# Recognition of a Bacterial ABM Domain by an Antibody Fv

The surface covered by this antibody lay on a bacterial ABM domain-containing protein. It comprised an exposed loop, parts of two helices and several stretches of strand.

Target sequence: MKWLEVIKLRSAGKDSPLLEELLLSIDKFNQRGLVEMKTFHHSALESDWSIHLHWESERPQQNGSSFGLRLAQAFKEFGLVDHSIWIEEEK

Starting Fv: VH: QVHLQQSGAELMKPGASVKISCKATGYTIIFNFIEWVKQRPGHGLEWLGEINPFDGETHYNEKFKGKATFTTDTSSNTAYMQLSSLTSEDSAVYYCSRLDNRRHDAYWGQGTSVTVSS VL: DIVMTQATPSIPVTPGESVSISCRSNKSLGPSDFKHFFYWFLQRPGQSPRLLIFRVTNRYSGVPDRFSGSGSGTAFTLRISRVEAADVGIYFCLQTFSVPLTFGAGTKLELK

This is the structural model for those sequences.
């Protein structure tokens, strides 16, 4: 099935080299069933980011993928994190 | 250029343990699972399992659970597989592999021959 | 577990012939619009496997255009036109949709 994992970050800190490195490097990761990922910055709020992980797997994890949970935990070092799972609606 | 270099051939006695290394160059191993594969004549390719060097997450093929143990050393960019309680059924060529469905590539080590003889 | 079946263990060929190698799965390899989880490999004698085809139909860099992949649902085919001596070896399909990862048993291509 197709499903989306969303990690939203509102950074609390100023210019952190570690956060910038993480944001630049996340596209390098590959995981089983992960077919695409994209990083967005908020159109108005400079501290806000959204990372979308596009999955194709037999079923989504209830709380998120193992990779997504680890990534969300890493982002918690830098601010407020929201982590959610979305199932593609068929037409 | 991505390359996976495996340790050399091993001649082992039954009951012993062996540790095979897989050193990566051209990329950093934290970004992909490392797959371990066994090949015996007449048995084709058998997936032993995988490790995610990012967080140490492992998936083992149930057929080989308890036989193989996967570890990594990110500072040396190297993955390891240990085979325990060796028997003649463990005589095979073993591969490490990086399969990347987002980059659309696959790299295999050169293989490590393990021979278990009495 | 997903089982990948290559029903033909060996195919003798003459250089210049065309050949097809089949692989079937017992389950779907994910959504029908995305075939991210299917590969063809060639293992030449004494060598490790090498990638030929990813995503069912896409040739890996450096693979000649006489190699083509096709398939839908649970049935997949590798076609080799104008077979050359360098094409001898064992051809494997692989699924990566679910663990355990599973290979076909292989199809050996050999010169007559």
């Amino acid at each position: 099935m197709k499903w989306l994992e969303v990690i939203k970050l509102r950074s609390a800190g100023k210019d952190s080299p570690l956060l910038e490195e993480l944001l630049l490097s996340i596209d390098k990761f590959n995981q089983r069933g992960l077919v695409e990922m994209k990083t967005f910055h908020h159109s108005a709020l400079e501290s806000d980011w959204s990372i979308h992980l596009h999955w194709e797997s037999e079923r989504p994890q209830q709380n998120g993928s193992s990779f997504g949970l680890r990534l969300a935990q890493a982002f918690k070092e830098f601010g407020l994190v929201d982590h959610s799972i979305w199932i593609e609606e068929e037409k | 250029q991505v390359h996976l270099q495996q340790s050399g051939a091993e001649l082992m006695k039954p009951g012993a343990s062996v540790k095979i290394s897989c050193k990566a160059t051209g990329y950093t191993i934290i970004f992909n699972f490392i797959e371990w594969v066994k090949q015996r004549p007449g048995h084709g390719l058998e997936w032993l399992g995988e490790i995610n060097p990012f967080d140490g997450e492992t998936h083992y093929n149930e057929k080989f659970k308890g036989k193989a143990t996967f570890t990594t050393d990110t500072s040396s960019n190297t993955a390891y597989m240990q085979l325990s309680s060796l028997t003649s059924e463990d005589s095979a060529v073993y591969y490490c592999s990086r399969l990347d469905n987002r980059r659309h590539d696959a790299y295999w080590g050169q293989g490590t021959s393990v021979t278990v003889s009495s | 577990d997903i089982v990948m079946t290559q029903a033909t263990p060996s195919i003798p060929v003459t250089p210049g012939e065309s050949v097809s190698i089949s692989c079937r799965s017992n389950k779907s390899l994910g959504p029908s619009d995305f075939k991210h989880f299917f590969y063809w490999f060639l293992q030449r004698p004494g060598q490790s496997p090498r990638l030929l085809i990813f995503r069912v139909t896409n040739r890996y860099s450096g693979v000649p255009d006489r190699f083509s992949g096709s398939g839908s649902g649970t049935a997949f085919t590798l076609r080799i036109s104008r077979v050359e001596a360098a094409d001898v070896g064992i051809y494997f399909c692989l699924q990566t949709f679910s663990v355990p990862l599973t290979f076909g048993a292989g199809t050996k291509l050999e010169l007559k």

All structures and binding outcomes described here were predicted by computation, and none was measured. Numbering is sequential along each chain. Antibody residues are marked VH or VL, and all others belong to the target.

At the outset, the VH loops met the target's F29–L34 loop and the helices around K28 and R70, while VL lay near its K2, V35 and E56. Each variant was compared with the parent sequence, the best design up to that point.

## 1. VH 31 and VL 34

In terms of predicted binding, VH F31->R with VL F34->K was neither a gain nor a loss, and the parent sequence was retained. VH R31 still lay against the target's K28 and F29 and kept its backbone hydrogen bond to N30, but it left S25 and brought positive charge close to K28. VL K34 gave up the phenylalanine's contacts with target K2 and E56. New contacts elsewhere, including a hydrogen bond from VH D55 to target S66, may have compensated.

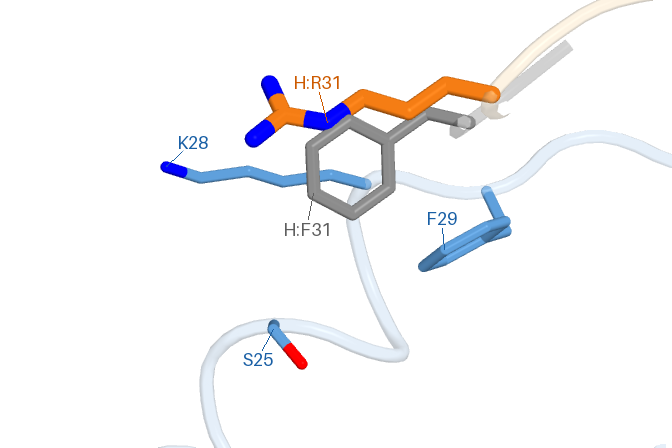
VH F31->R beside target S25, K28 and F29, with the old side chain in gray, the new one in orange and target residues in blue. The close-ups each come from a single predicted structure, whose polar contacts are dashed; the description keeps to bonds found in a majority of the models.

## 2. VH 31

For the VH F31->Y variant, binding was expected to be stronger, and it became the parent sequence. Tyrosine preserved the packing against target K28 and F29 and the backbone bond to N30, though not the contact with S25. VL F37 reached target V35, while VL F34 left K2 and E56. A hydroxyl-bearing ring may suit this partly polar site, but the contacts did not clearly explain the gain.

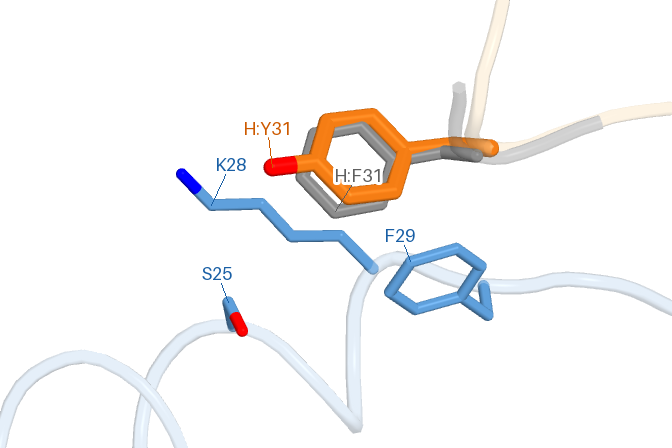
VH F31->Y with target S25, K28 and F29.

## 3. VH 32, VH 33 and VL 36

Predicted affinity for the variant combining VH N32->S, VH F33->P and VL H36->R went up, and all three mutations were carried forward. VH S32 hydrogen-bonded to target N30, which the asparagine had only grazed. VH P33 made little contact where phenylalanine had rested on target Q31 and R32, and VL R36 met target V35 as histidine had. VH Y31 gained target S25 and VH F54 gained L71, although the salt bridge from VH E35 to target R32 disappeared. Smaller side chains may have let the target loop settle differently, but no mutation could be credited individually.

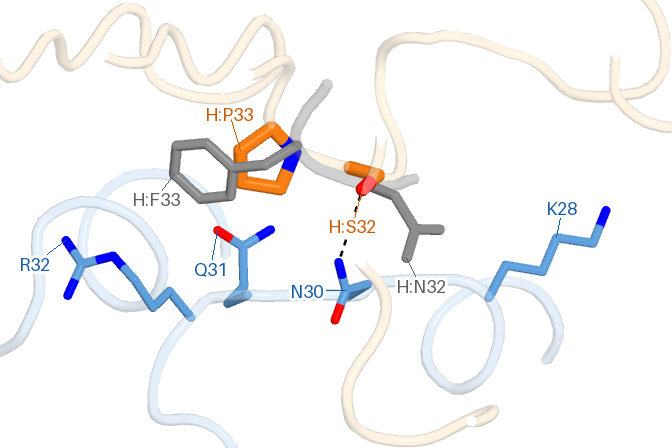
VH F33->P and VH N32->S with target K28, N30, Q31 and R32.

## 4. VH 31, VH 33 and VL 36

After VH Y31->F, VH P33->F and VL R36->H, the Fv was predicted to bind far more loosely, and the variant was discarded. These reversions left VH S32 as the only difference from the start, so serine alone could not sustain the earlier gains. Contacts at VH 31 and VL 36 were unchanged, and VH F33 packed against target Q31. Farther away, VH F54 lost target L71 and VH D55 loosened its hold on S66 and F67, suggesting a poorer fit along that helix.

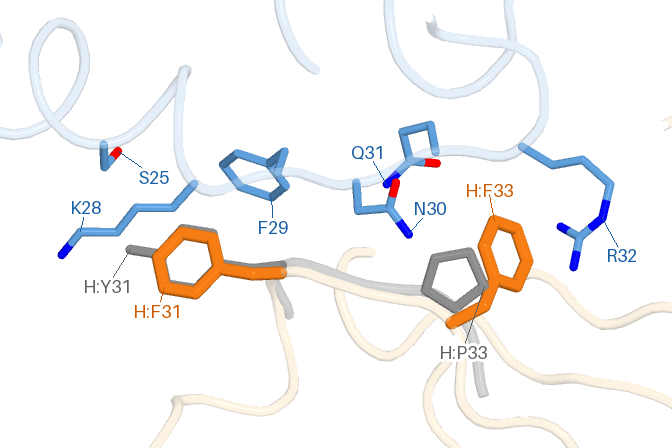
VH Y31->F and VH P33->F with target S25 and K28 through R32.

## 5. VL 34

Once VL F34->R was made, the modelled interaction was undermined, so phenylalanine stayed. Neither side chain made a lasting contact with the target. VH Y31 lost target S25 and VL S98 gained a hydrogen bond to target E58, but these remote shifts offered no clear explanation.

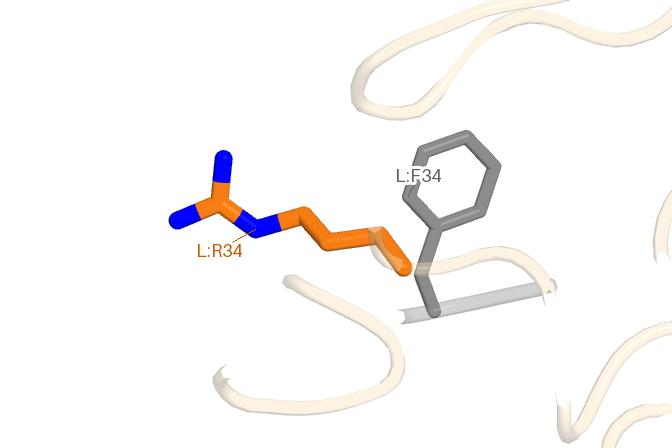
VL F34->R, with no target residue close enough to be drawn.

## 6. VH 55 and VH 102

In terms of predicted binding, VH D55->T with VH R102->Y was an improvement, and this variant became the parent sequence. VH T55 kept the packing against target S66 and F67 but gave up the aspartate's hydrogen bonds and its contact with R70. VH R102 had formed a salt bridge with target D27 and bonded to the backbone of D27 and F29. Tyrosine instead lay along the target strand at V35, E36 and M37. Exposed polar interactions compete with water, so covering the nonpolar V35 and M37 with a ring may have been worth more, although the two mutations were not separated.

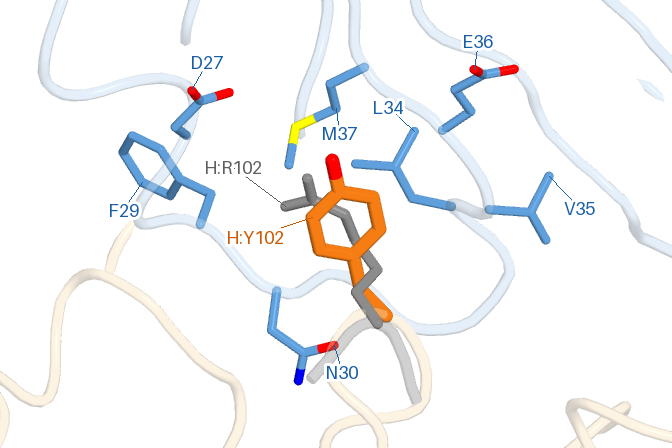
VH R102->Y with target D27, F29, V35, E36, M37 and their neighbors.

## 7. VH 31 and VH 57

For the variant carrying VH Y31->W and VH E57->L, binding was expected to be weaker than that of the parent sequence, which was kept. Tryptophan retained target K28, F29 and the backbone bond to N30 but lost S25. Leucine, which has no polar side-chain atoms, could not replace the glutamate's hydrogen bond to target S66. Either change could have been responsible.

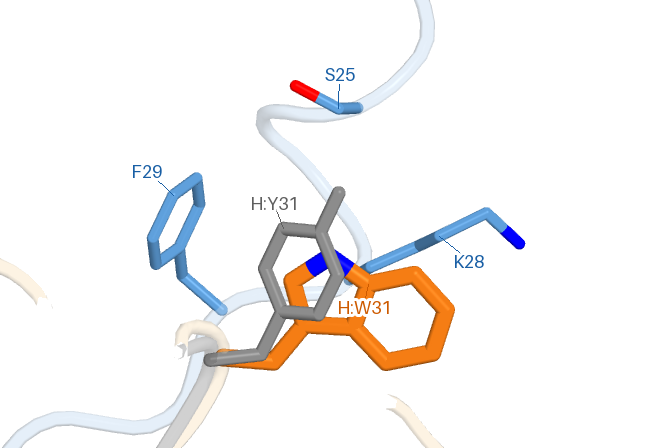
VH Y31->W with target S25, K28 and F29.

## 8. VH 54, VH 102 and VL 98

Predicted affinity for the variant with VH F54->I, VH Y102->R and VL S98->I went down, and it was set aside. VH I54 touched target F29 and F67 but, unlike the longer phenylalanine, did not reach R70 or L71. VH R102 recovered its salt bridge to target D27 and its backbone bonds, while VH R103 lost its own to target K28 and F29. The adjacent arginines may have competed for the same stretch of backbone. VL I98 contacted target E58 much as serine had.

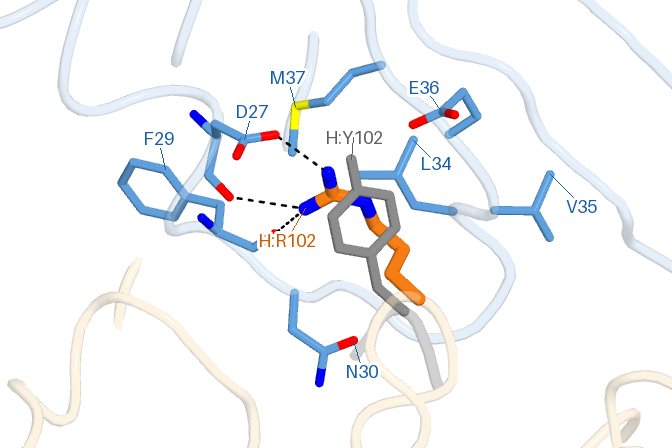
VH Y102->R with target D27, F29, V35, E36, M37 and their neighbors.

## 9. VH 31, VL 30 and VL 98

After VH Y31->W, VL G30->D and VL S98->A, the Fv was predicted to bind more loosely, so the parent sequence stood. Tryptophan again missed target S25, and VL A98 lost the serine's contact with target E58. VL 30 had no stable partner as either residue, although replacing glycine can restrict a loop's shape. The cost could not be assigned to any one mutation.

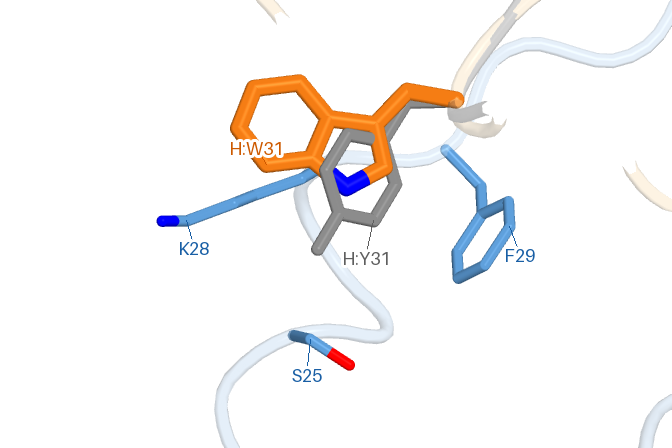
VH Y31->W near target S25, K28 and F29.

## 10. VH 99 and VL 32

Once VH L99->G and VL S32->A were made, the computed interaction was weakened, and neither was kept. VH 99 still bonded to target N30 through its backbone, but glycine may have made CDR-H3 more mobile, and VH R103 lost its bond to the backbone of target F29. Removing the VL S32 hydroxyl abolished a hydrogen bond to target K2. New contacts, including a salt bridge from VL R36 to target E56, apparently did not compensate.

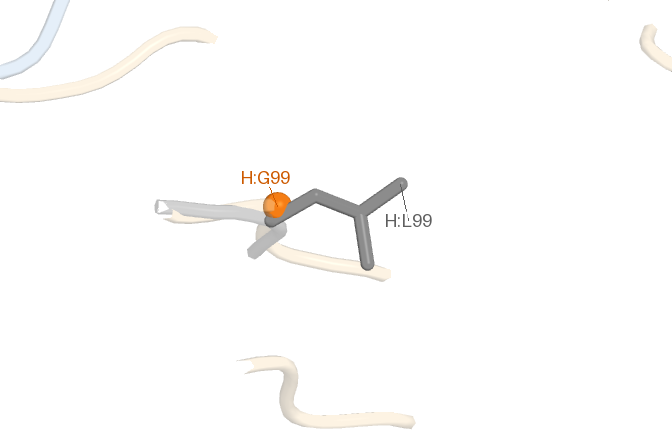
VH L99->G, with no target residue near enough to be shown.

## 11. VH 54, VH 103 and VL 32

In terms of predicted binding, the combination of VH F54->D, VH R103->Q and VL S32->Y was a large step backward and was dropped. VH D54 formed a salt bridge with target R70 but abandoned F67 and L71, placing a charge at a largely hydrophobic patch. VH R103 had hydrogen-bonded to the backbone of target D27, K28 and F29 at the end of a helix, a natural site for a positive group, whereas glutamine only brushed D27. These losses presumably outweighed the new contacts of VL Y32 with target E56 and E90.

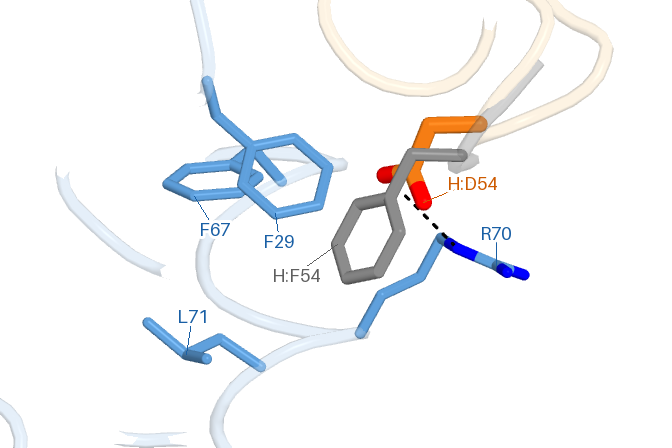
VH F54->D with target F29, F67, R70 and L71.

## 12. VH 52

For the VH N52->Y variant, binding was expected to be weaker, and asparagine was retained. Its hydrogen bond to target Q31 gave way to simple packing, and nearby VH T55 lost target F67. This single mutation suggested that a compact polar partner suited Q31 better than a bulky ring.

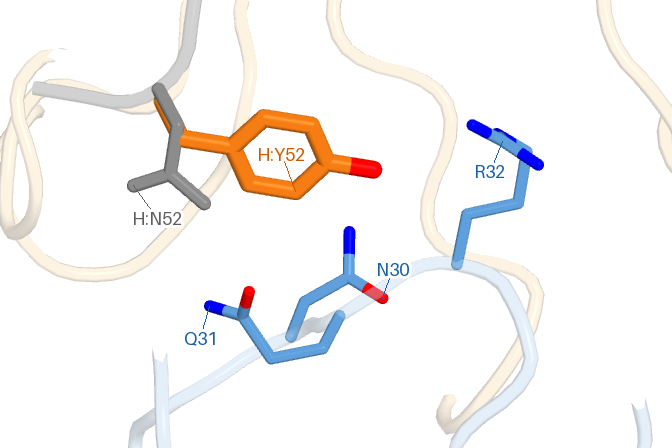
VH N52->Y with target N30, Q31 and R32.

## 13. VH 31 and VL 31

Predicted affinity for the variant pairing VH Y31->W with VL P31->Y fell, leaving the parent sequence in place. VL P31 had rested against target M1, whereas tyrosine found no steady partner. VH W31 once more lacked the contact with target S25. Every variant containing this tryptophan fared worse, but it was never tested alone.

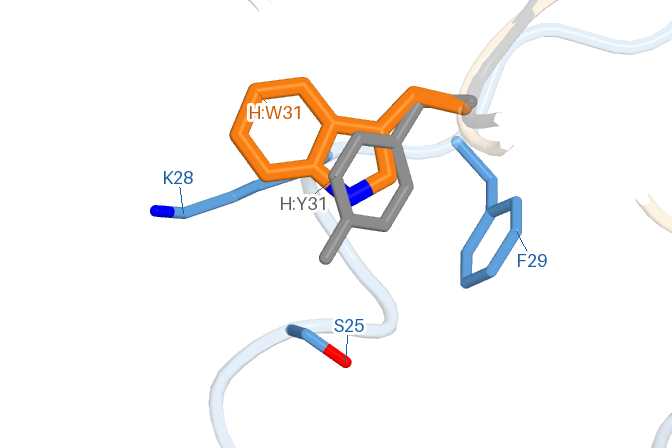
VH Y31->W alongside target S25, K28 and F29.

## 14. VH 33

After VH P33->R, the Fv was expected to bind far more loosely, and proline was kept. Proline had only skimmed target N30 and Q31, while arginine pressed against target R32, bringing like charges together. Repulsion was a plausible cause. Bulk or the loss of proline's rigidity may also have mattered, since the variant that restored phenylalanine here fared poorly too.

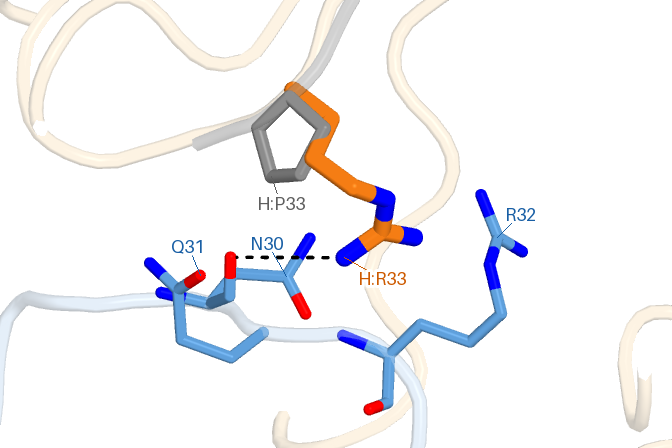
VH P33->R with target N30, Q31 and R32.

## 15. VH 52 and VL 33

Once VH N52->M and VL D33->E were made, the predicted interaction was undermined, and the variant was not adopted. Like tyrosine, methionine at VH 52 lost the hydrogen bond to target Q31, and VH T55 again left target F67. VH R103 also lost its bond to the backbone of target K28. VL 33 merely traded a marginal contact with target E56 for one with K2, making VH 52 the likelier cause.

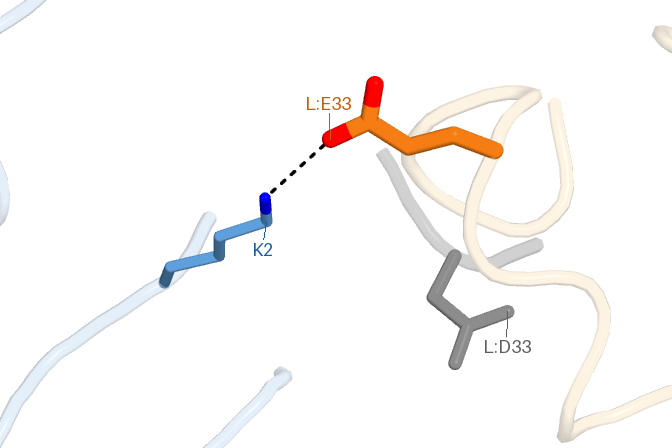
VL D33->E near target K2, with the old binder laid onto the new pose.

## The resulting Fv

The best design was variant 6, which carried VH F31->Y, N32->S, F33->P, D55->T and R102->Y together with VL H36->R. It was predicted to bind far better than the starting Fv, through a confidently modelled interface.

Final Fv: VH: QVHLQQSGAELMKPGASVKISCKATGYTIIYSPIEWVKQRPGHGLEWLGEINPFTGETHYNEKFKGKATFTTDTSSNTAYMQLSSLTSEDSAVYYCSRLDNYRHDAYWGQGTSVTVSS VL: DIVMTQATPSIPVTPGESVSISCRSNKSLGPSDFKRFFYWFLQRPGQSPRLLIFRVTNRYSGVPDRFSGSGSGTAFTLRISRVEAADVGIYFCLQTFSVPLTFGAGTKLELK

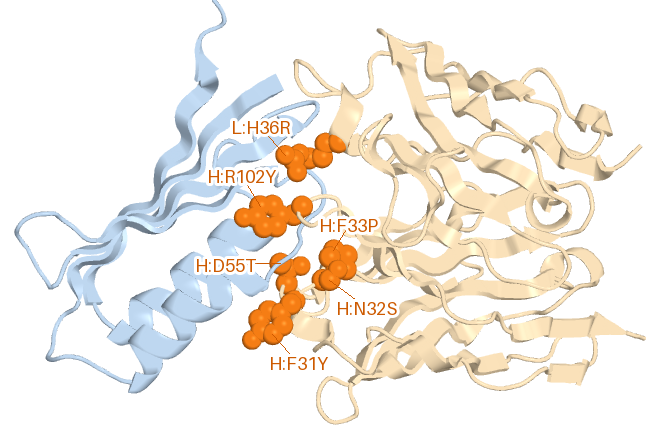
The final complex, with the target in pale blue, the Fv in pale orange and side chains that differ from the start as orange spheres.

## What this target asks of a binder

The predictions favored a close polar fit to the target's central loop. VH S32 and the backbones of VH 31 and VH 99 bonded to target N30, VH N52 to Q31, and VH E50 paired with R32. Single mutations supported tyrosine over phenylalanine at VH 31, asparagine over tyrosine at VH 52, and proline over arginine at VH 33.

Around this center, the favored design placed aromatic rings on nonpolar patches: VH F54 against target F29, F67 and L71, and VH Y102 against V35 and M37. It also kept an arginine at VH 103 for the backbone of target D27–F29, and hydrogen-bonding side chains at VH 57 and VL 32 for target S66 and K2. These preferences were less certain, because they came from combined mutations.

The predictions argued against positive charge beside target R32, larger hydrophobic residues at VH 52, arginine at VL 34 and, more tentatively, tryptophan at VH 31 or a smaller residue at VH 54. Added salt bridges to target D27, E56 or R70 did not rescue variants that gave up packing or hydrogen bonds elsewhere.